# Designing an antibody Fv against bacterial cytidine deaminase

How does an antibody hold on to a surface rich in carboxylates? This site on bacterial cytidine deaminase mixes acidic side chains with a lysine, exposed backbone and small nonpolar patches. Charged groups are well solvated, so a binder that covers them must replace their water with suitably placed partners. Every structure and binding effect described here is predicted by computation, not measured.

Target sequence: METKELINIALKARENAHAPYSNFKVGAAILCSSGKVYTGSNVESSSYGLTICAERVALVKALSEGETDFESIAVVSTPGASPCGACRQLLWDYTKDIPVYLSDLKMNFVERKLSVLLPYPFDNSQLISTNER

Starting design: VH: EVQLVQSGAEVKKPGSSVKVSCKASGYTFRNGYISWVRQAPGQGLEWMGEISPKYGITYYAQKFQGRVTITADESTSTAYMELSSLRSEDTAVYYCARVRLNPYSGLLYWGQGTLVTVSS VL: NFMLTQPHSVSESPGKTVTISCTRSSGDIGEYYVQWYQQRPGSAPTTVIYRDSRRLSGVPDRFSGSIDSSSNSASLTISGLKTEDEADYYCQSGEYTTNTRVFGGGTKLTVL

Predicted structure:
């Protein structure tokens, strides 16, 4: 699958986002080794712990349908934002290291290794910055 | 199981062309990429290029640009690599390999190789 | 335009551990995935490591891959060396902007 095709699927999925509090809409598309693509969009709650990111929706849909191996994930938002820490950890747990495509709405994107996007150490107050965006 | 079966060895004269075939089985051929790599006697691996069969989009190493043509036939699940204007230094074993659905993944499954000998 | 530099040869005794390095000449090795291939004499290459550290199905867990961004290098580590591990080993990485792949020069592993 071409990278821009997966990004476009994520862009379309973004239209289903439920972000009434932030108006920050995110779409995601995860490509499985089977060739199937699962989509997600973020769903916000007034309760901090109940908000679900687009990447998590896409991953858990794929896992619940029996997918076990993954090729890549595309994430689309207005600025092309990185996944949140919880989504990075969950993706790592089930995909290990896959390419992550971070795109804006105009298909301007960067590729990042998931291992580069891993959460910073919890017991270390130093932030580990990525080299480039 | 993924299998890549290549055409047999060839002997060619300088200035001619060779076309090596790579028949794939055990997966949906249009999904992913077929990459081509060569290895001259006693030398290392050298990437030549690859094709996305679904789109017919090709990528070539700079060194081979203009001399190599990579094609795919979905109806037969076969990729082809054609190298023109052959020289003695093109004597090598030519491999095809499957790249999964992500174009930045590795060459995960390899064909058996095809020896091409260029001699006068 | 980048190169991957590997040692020409390494040797070690059965049961020991060996590490084969792969250093990228330009660009950040951490931005691109590294693969490792094994080639026994007279045979086609086979894939042992992909996406820096993942083993292909059927590859023993004594094979591991890692990235060191500070030295701009990747490493293949083989523990519990067996005589069957004697082979040539190639690293491979890419360049996203040009959609190209580059192999290292290869390393001959001798198991004494």

Numbering is sequential along each chain. Binder residues are marked VH or VL, and unmarked residues belong to the target.

In the starting model, VH Tyr33, Tyr55 and Tyr59 gather around the target's Glu2 and Glu5. CDR-H3 lies across Glu71, while VL covers the stretch from Asp97 to Pro99 and reaches Lys113. Each mutant is made from the best design so far and compared with it.

## VH L101P

What happens when proline replaces this CDR-H3 leucine?

Prediction: The mutant ranks lower. VH Leu101 rests against the target's Leu31, Ser33 and Glu71, and its backbone hydrogen-bonds to that of Met1. Proline has less reach and restricts the loop, but the mutant has no reliable pose to show whether either matters.

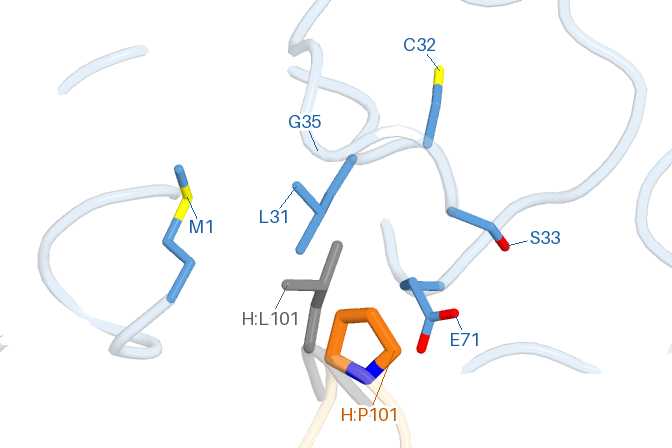
VH L101P laid onto the earlier pose near Met1, Leu31, Ser33 and Glu71, with the old side chain gray, the new one orange and target residues blue. Dashes in these pictures mark polar contacts in a single prediction; some don't hold up in repeat predictions, and the text doesn't count them.

## VL Y33H

How does histidine compare with tyrosine in CDR-L1?

Prediction: The modelled interaction gets weaker. VL Tyr33 hydrogen-bonds to Asp97 and the Ile98 backbone, lying against both residues, Pro99 and Lys113. The mutant cannot be placed confidently; its smaller ring may be unable to span this patch.

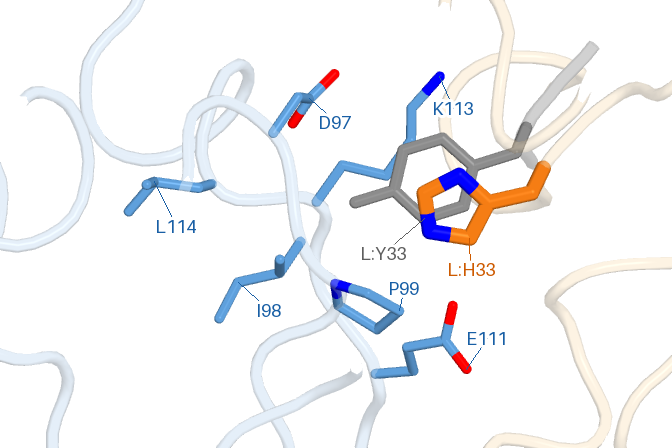
VL Y33H beside the target's Asp97, Ile98, Pro99 and Lys113.

## VH P103L + VL R51Y

What follows from pairing leucine in CDR-H3 with tyrosine in CDR-L2?

Prediction: The pair ranks lower. VH Pro103 only grazes Met1 and Thr3, while VL Arg51 donates hydrogen bonds to the backbone of Phe70 and Glu71. No dependable pose emerges, and the effects of the two mutations cannot be separated.

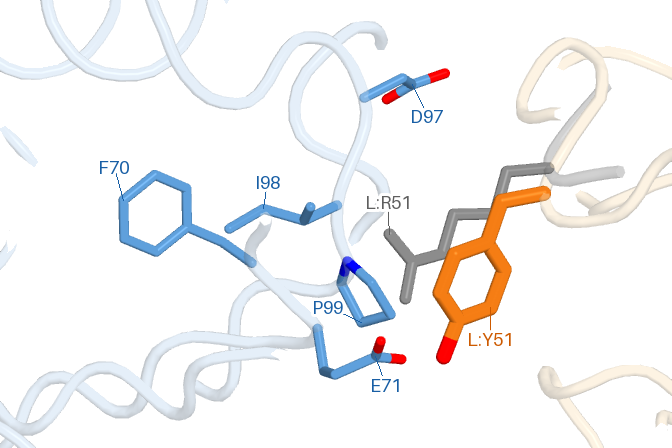
VL R51Y near the target's Phe70, Glu71 and Asp97.

## VL R54Q

Does the charge on this CDR-L2 residue matter?

Prediction: Glutamine comes out behind. VL Arg54 forms a salt bridge with Asp69, which a neutral amide cannot reproduce. Losing that attraction is a plausible cause, although the mutant's placement is uncertain.

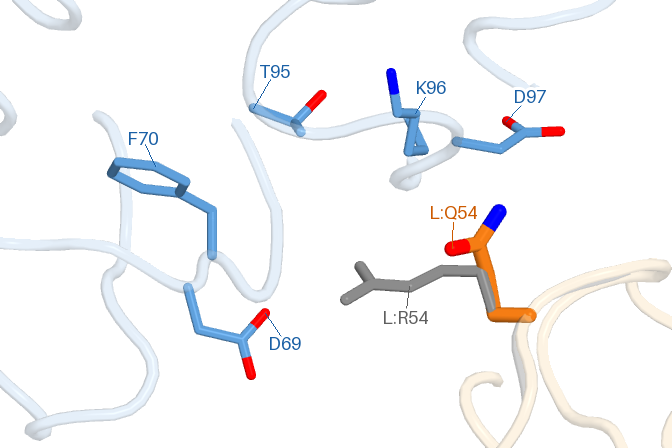
VL R54Q laid onto the earlier pose near the target's Asp69, Thr95 and Asp97.

## VH S52D

How does aspartate fare in place of this CDR-H2 serine?

Prediction: It ranks lower. VH Ser52 makes only glancing contact with Glu2. The model does not settle on a pose for the mutant, but a new carboxylate beside that glutamate would be expected to repel it.

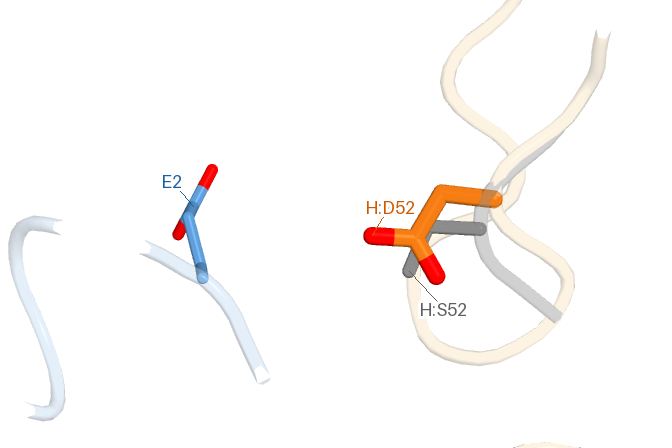
VH S52D beside the target's Glu2.

## VH Y59N

What does exchanging a phenol for an amide do here?

Prediction: The exchange weakens the modelled interaction. VH Tyr59 hydrogen-bonds to Glu2. Asparagine is also a donor but may be too short to reach; there is no trustworthy pose to check.

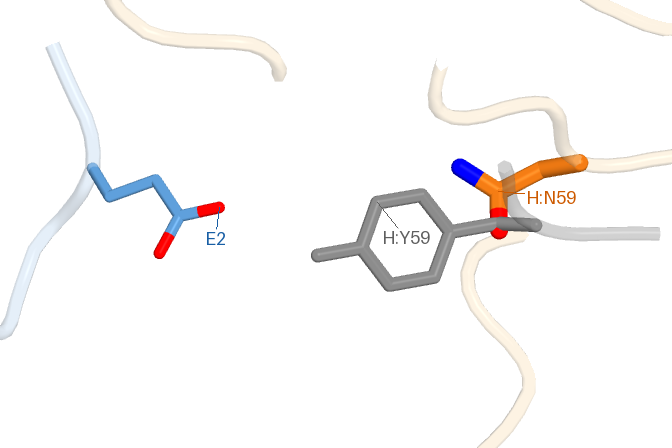
VH Y59N with the target's Glu2.

## VH Y104W

What is the effect of a larger aromatic ring in CDR-H3?

Prediction: Tryptophan comes out behind tyrosine. VH Tyr104 sits against the target's Tyr101 and Glu111. The bulkier indole may fit poorly there, though its contacts remain unresolved.

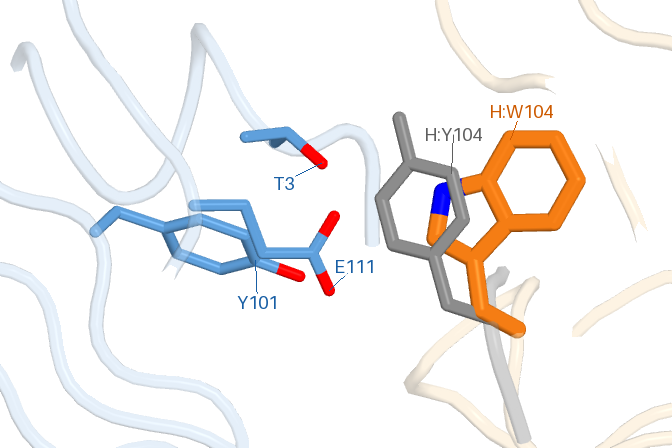
VH Y104W near the target's Thr3, Tyr101 and Glu111.

## VH K54E

How does the design respond to a charge reversal in CDR-H2?

Prediction: This mutant ranks lower, so the starting design stays in place. VH Lys54 only brushes Glu5, but charges act at a distance, and glutamate could turn attraction into repulsion. The mutant's pose is too uncertain to confirm this.

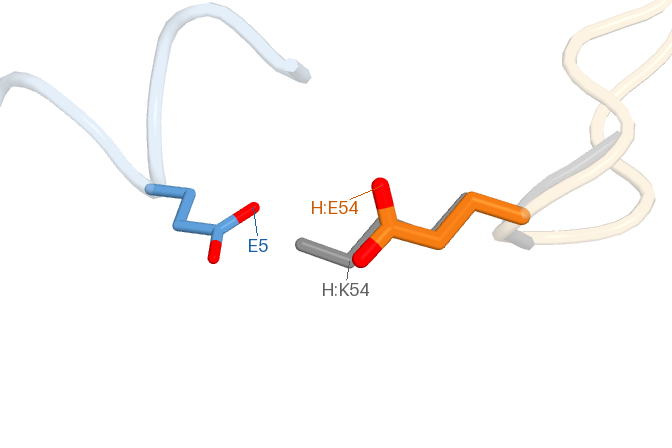
VH K54E laid onto the earlier pose beside the target's Glu5.

## VH S52N

What if the CDR-H2 serine becomes asparagine?

Prediction: The modelled interaction gets stronger, and the mutation is carried forward. Where serine hardly reaches Glu2, VH Asn52 hydrogen-bonds to it. Aspartate is about the same size yet ranks lower, which suggests that the benefit lies in offering the carboxylate a neutral donor.

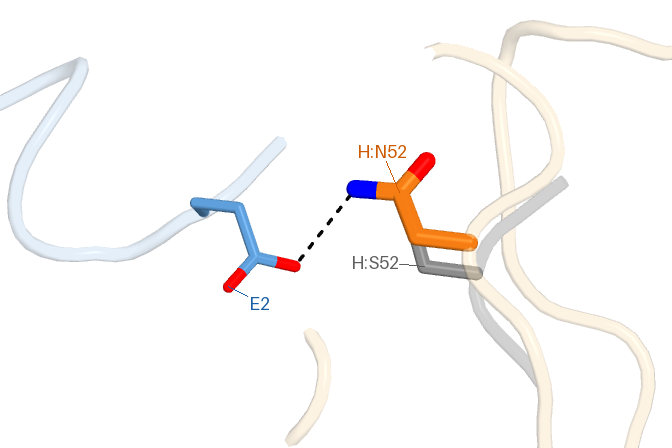
VH S52N next to the target's Glu2.

## VL R51M

How does methionine compare with arginine in CDR-L2?

Prediction: Methionine ranks higher and is kept. In the design carrying VH S52N, VL Arg51 bonds to the backbone of Phe70 and Glu71 and forms a salt bridge with Glu71. VL Met51 merely skims Asp97, Ile98 and Pro99.

Elsewhere, VH Asn31 gains a hydrogen bond to the Ser34 backbone, VL Arg54 trades its Asp69 salt bridge for a bond to the Asp97 backbone, and VH Asn102 loses a bond to the target's Tyr101. These exchanges do not clearly explain the gain.

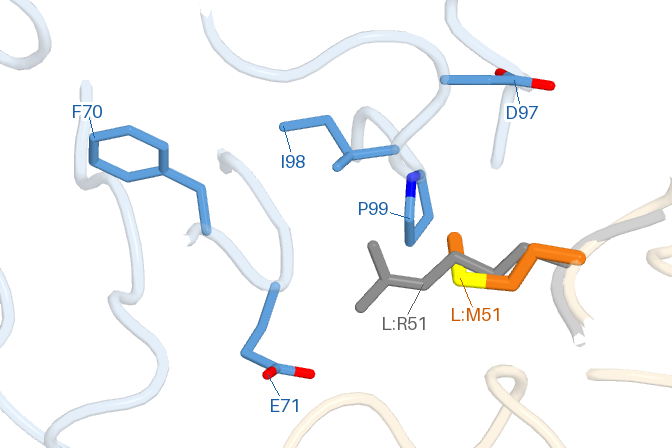
VL R51M among the target's Phe70, Glu71, Asp97, Ile98 and Pro99.

## VH N102Q + VL Y33N

What comes of lengthening a CDR-H3 amide while replacing the CDR-L1 tyrosine with asparagine?

Prediction: The mutant comes out far behind. Beforehand, VH Asn102 hydrogen-bonds with Glu71 and contacts Pro99, while VL Tyr33 rests on Pro99 and Lys113. Afterwards the binder sits differently: VH Gln102 meets Asn108 and Phe109, bonding to the latter's backbone, and VL Asn33 touches Lys106 and bonds to Asn108. Either mutation, or both, could undermine the original arrangement.

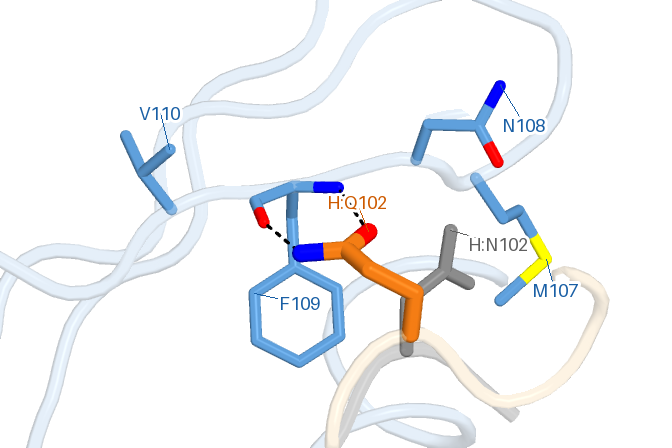
VH N102Q near the target's Asn108 and Phe109, with the old binder laid onto the new pose.

## VH L101P + Y104R

How do proline and arginine fare together in CDR-H3?

Prediction: The pair ranks far higher, and both mutations join the best design so far. VH Pro101 keeps the backbone bond to Met1 and the contact with Glu71, giving up Leu31 and Ser33. VH Arg104 replaces tyrosine's packing against the target's Tyr101 and Glu111 with a salt bridge to Glu111 and contact with Pro99.

Charge pairing is an appealing explanation, especially as proline alone ranks lower in the starting design. However, the background has changed and arginine is not tested alone, so the credit belongs to the pair.

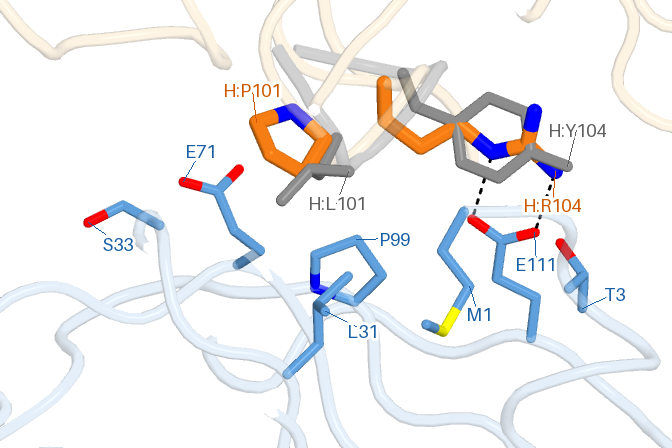
VH L101P + Y104R with the target's Met1, Glu71, Pro99 and Glu111.

## VH P101Y

What happens when that proline becomes tyrosine?

Prediction: The modelled interaction weakens. VH Tyr101 retains the Met1 and Glu71 contacts and adds Leu31, Ser33, Ser34 and Gly35. VH Tyr33 also gains packing with Met1, and VL Tyr33 with Ile98. However, VH Asn31 loses its Ser34 bond, and VH Arg100 loses its Asp69 salt bridge and Glu71 packing. The ring seems to cost its neighbours more than it contributes.

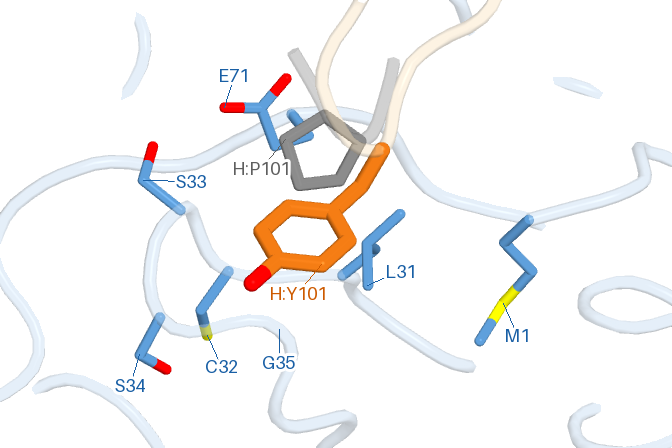
VH P101Y beside the target's Met1, Leu31, Ser33, Ser34 and Glu71.

## VL D52A

What does removing a carboxylate from CDR-L2 do?

Prediction: Alanine ranks lower. VL Asp52 lies near the like-charged Asp97 but forms a salt bridge with Lys113, whereas alanine makes no lasting contact. VL Tyr33 also shifts its hydrogen bond from the Asp97 side chain to its backbone. The salt bridge apparently outweighs the nearby repulsion.

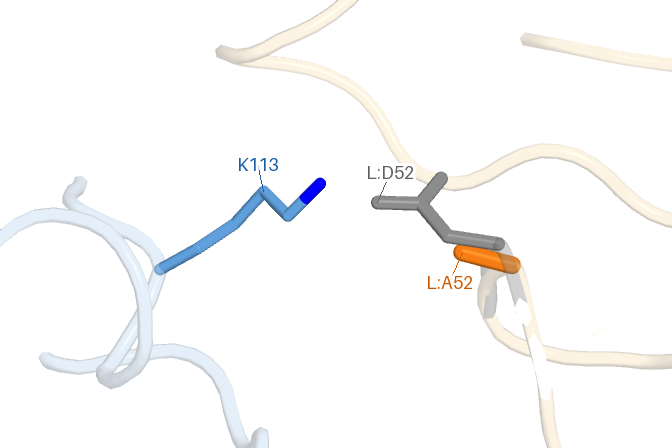
VL D52A beside the target's Lys113.

## VH Y59L + VL Y33W

How do leucine and tryptophan perform in place of these tyrosines?

Prediction: The modelled interaction gets much weaker. VH Leu59 loses tyrosine's hydrogen bond to Glu2. VL Trp33 covers Asp97, Ile98, Pro99 and Lys113 and bonds to Glu111, but lacks the bonds to Asp97 and the Ile98 backbone. VL Met51 gains packing against Pro99. The lost hydrogen bonds may outweigh these additions, though neither mutation is isolated.

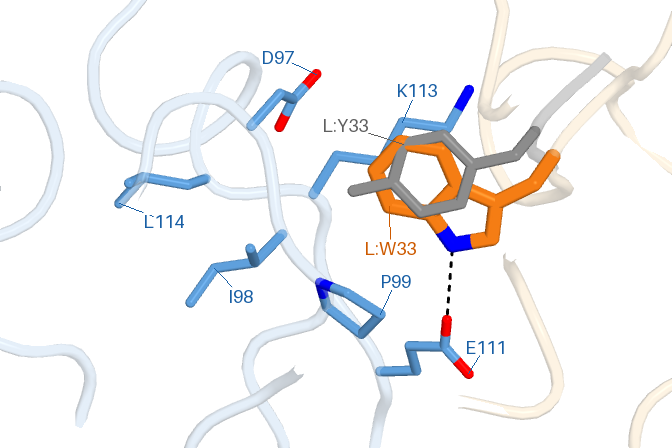
VL Y33W among the target's Asp97, Ile98, Pro99, Glu111 and Lys113.

## VH N52F

How does phenylalanine compare with asparagine in CDR-H2?

Prediction: It comes out behind. VH Phe52 lies against Met1 and Glu2, and VH Asn31 gains contact with Gly35, but asparagine's hydrogen bond to Glu2 disappears. Covering a carboxylate without supplying a donor is probably a poor trade.

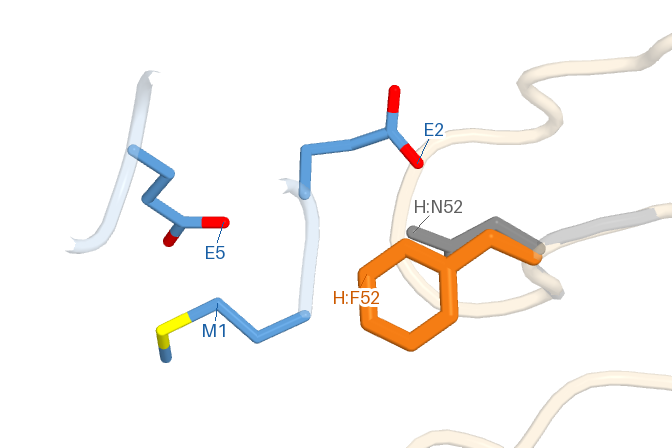
VH N52F near the target's Met1, Glu2 and Glu5.

## The resulting design

The best design overall carries VH S52N + L101P + Y104R and VL R51M. It ranks far higher than the start, and its interface is predicted with confidence.

Final sequence: VH: EVQLVQSGAEVKKPGSSVKVSCKASGYTFRNGYISWVRQAPGQGLEWMGEINPKYGITYYAQKFQGRVTITADESTSTAYMELSSLRSEDTAVYYCARVRPNPRSGLLYWGQGTLVTVSS VL: NFMLTQPHSVSESPGKTVTISCTRSSGDIGEYYVQWYQQRPGSAPTTVIYMDSRRLSGVPDRFSGSIDSSSNSASLTISGLKTEDEADYYCQSGEYTTNTRVFGGGTKLTVL

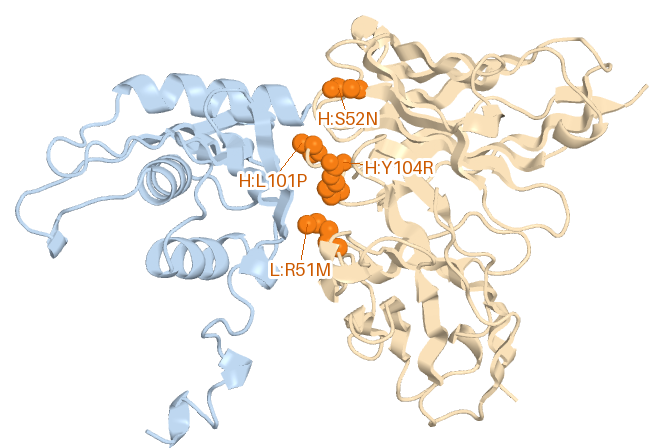
The whole final complex, with the target pale blue, the binder pale orange and side chains that differ from the start as orange spheres.

## What this target wants from a binder

The predictions favor hydrogen-bond donors around the target's Glu2, supplied by VH Tyr33, Asn52 and Tyr59. Other charged groups are met by opposite charges: VH Lys54 pairs with Glu5, VH Arg100 with Asp69 and Glu71, VH Arg104 with Glu111, and VL Asp52 with Lys113.

In CDR-H3, the favored combination is VH Pro101 with VH Arg104, while VH Asn102 holds Glu71. VL position 33 appears best served by tyrosine, which combines packing and hydrogen bonding from Asp97 to Pro99. Positive charge is not preferred everywhere: arginine ranks above glutamine at VL position 54, but below methionine at VL position 51.

The predictions argue against acidic residues near Glu2 and Glu5, against bulkier rings at VH positions 52, 101 and 104, and against giving up well-placed hydrogen bonds or salt bridges just to cover more surface.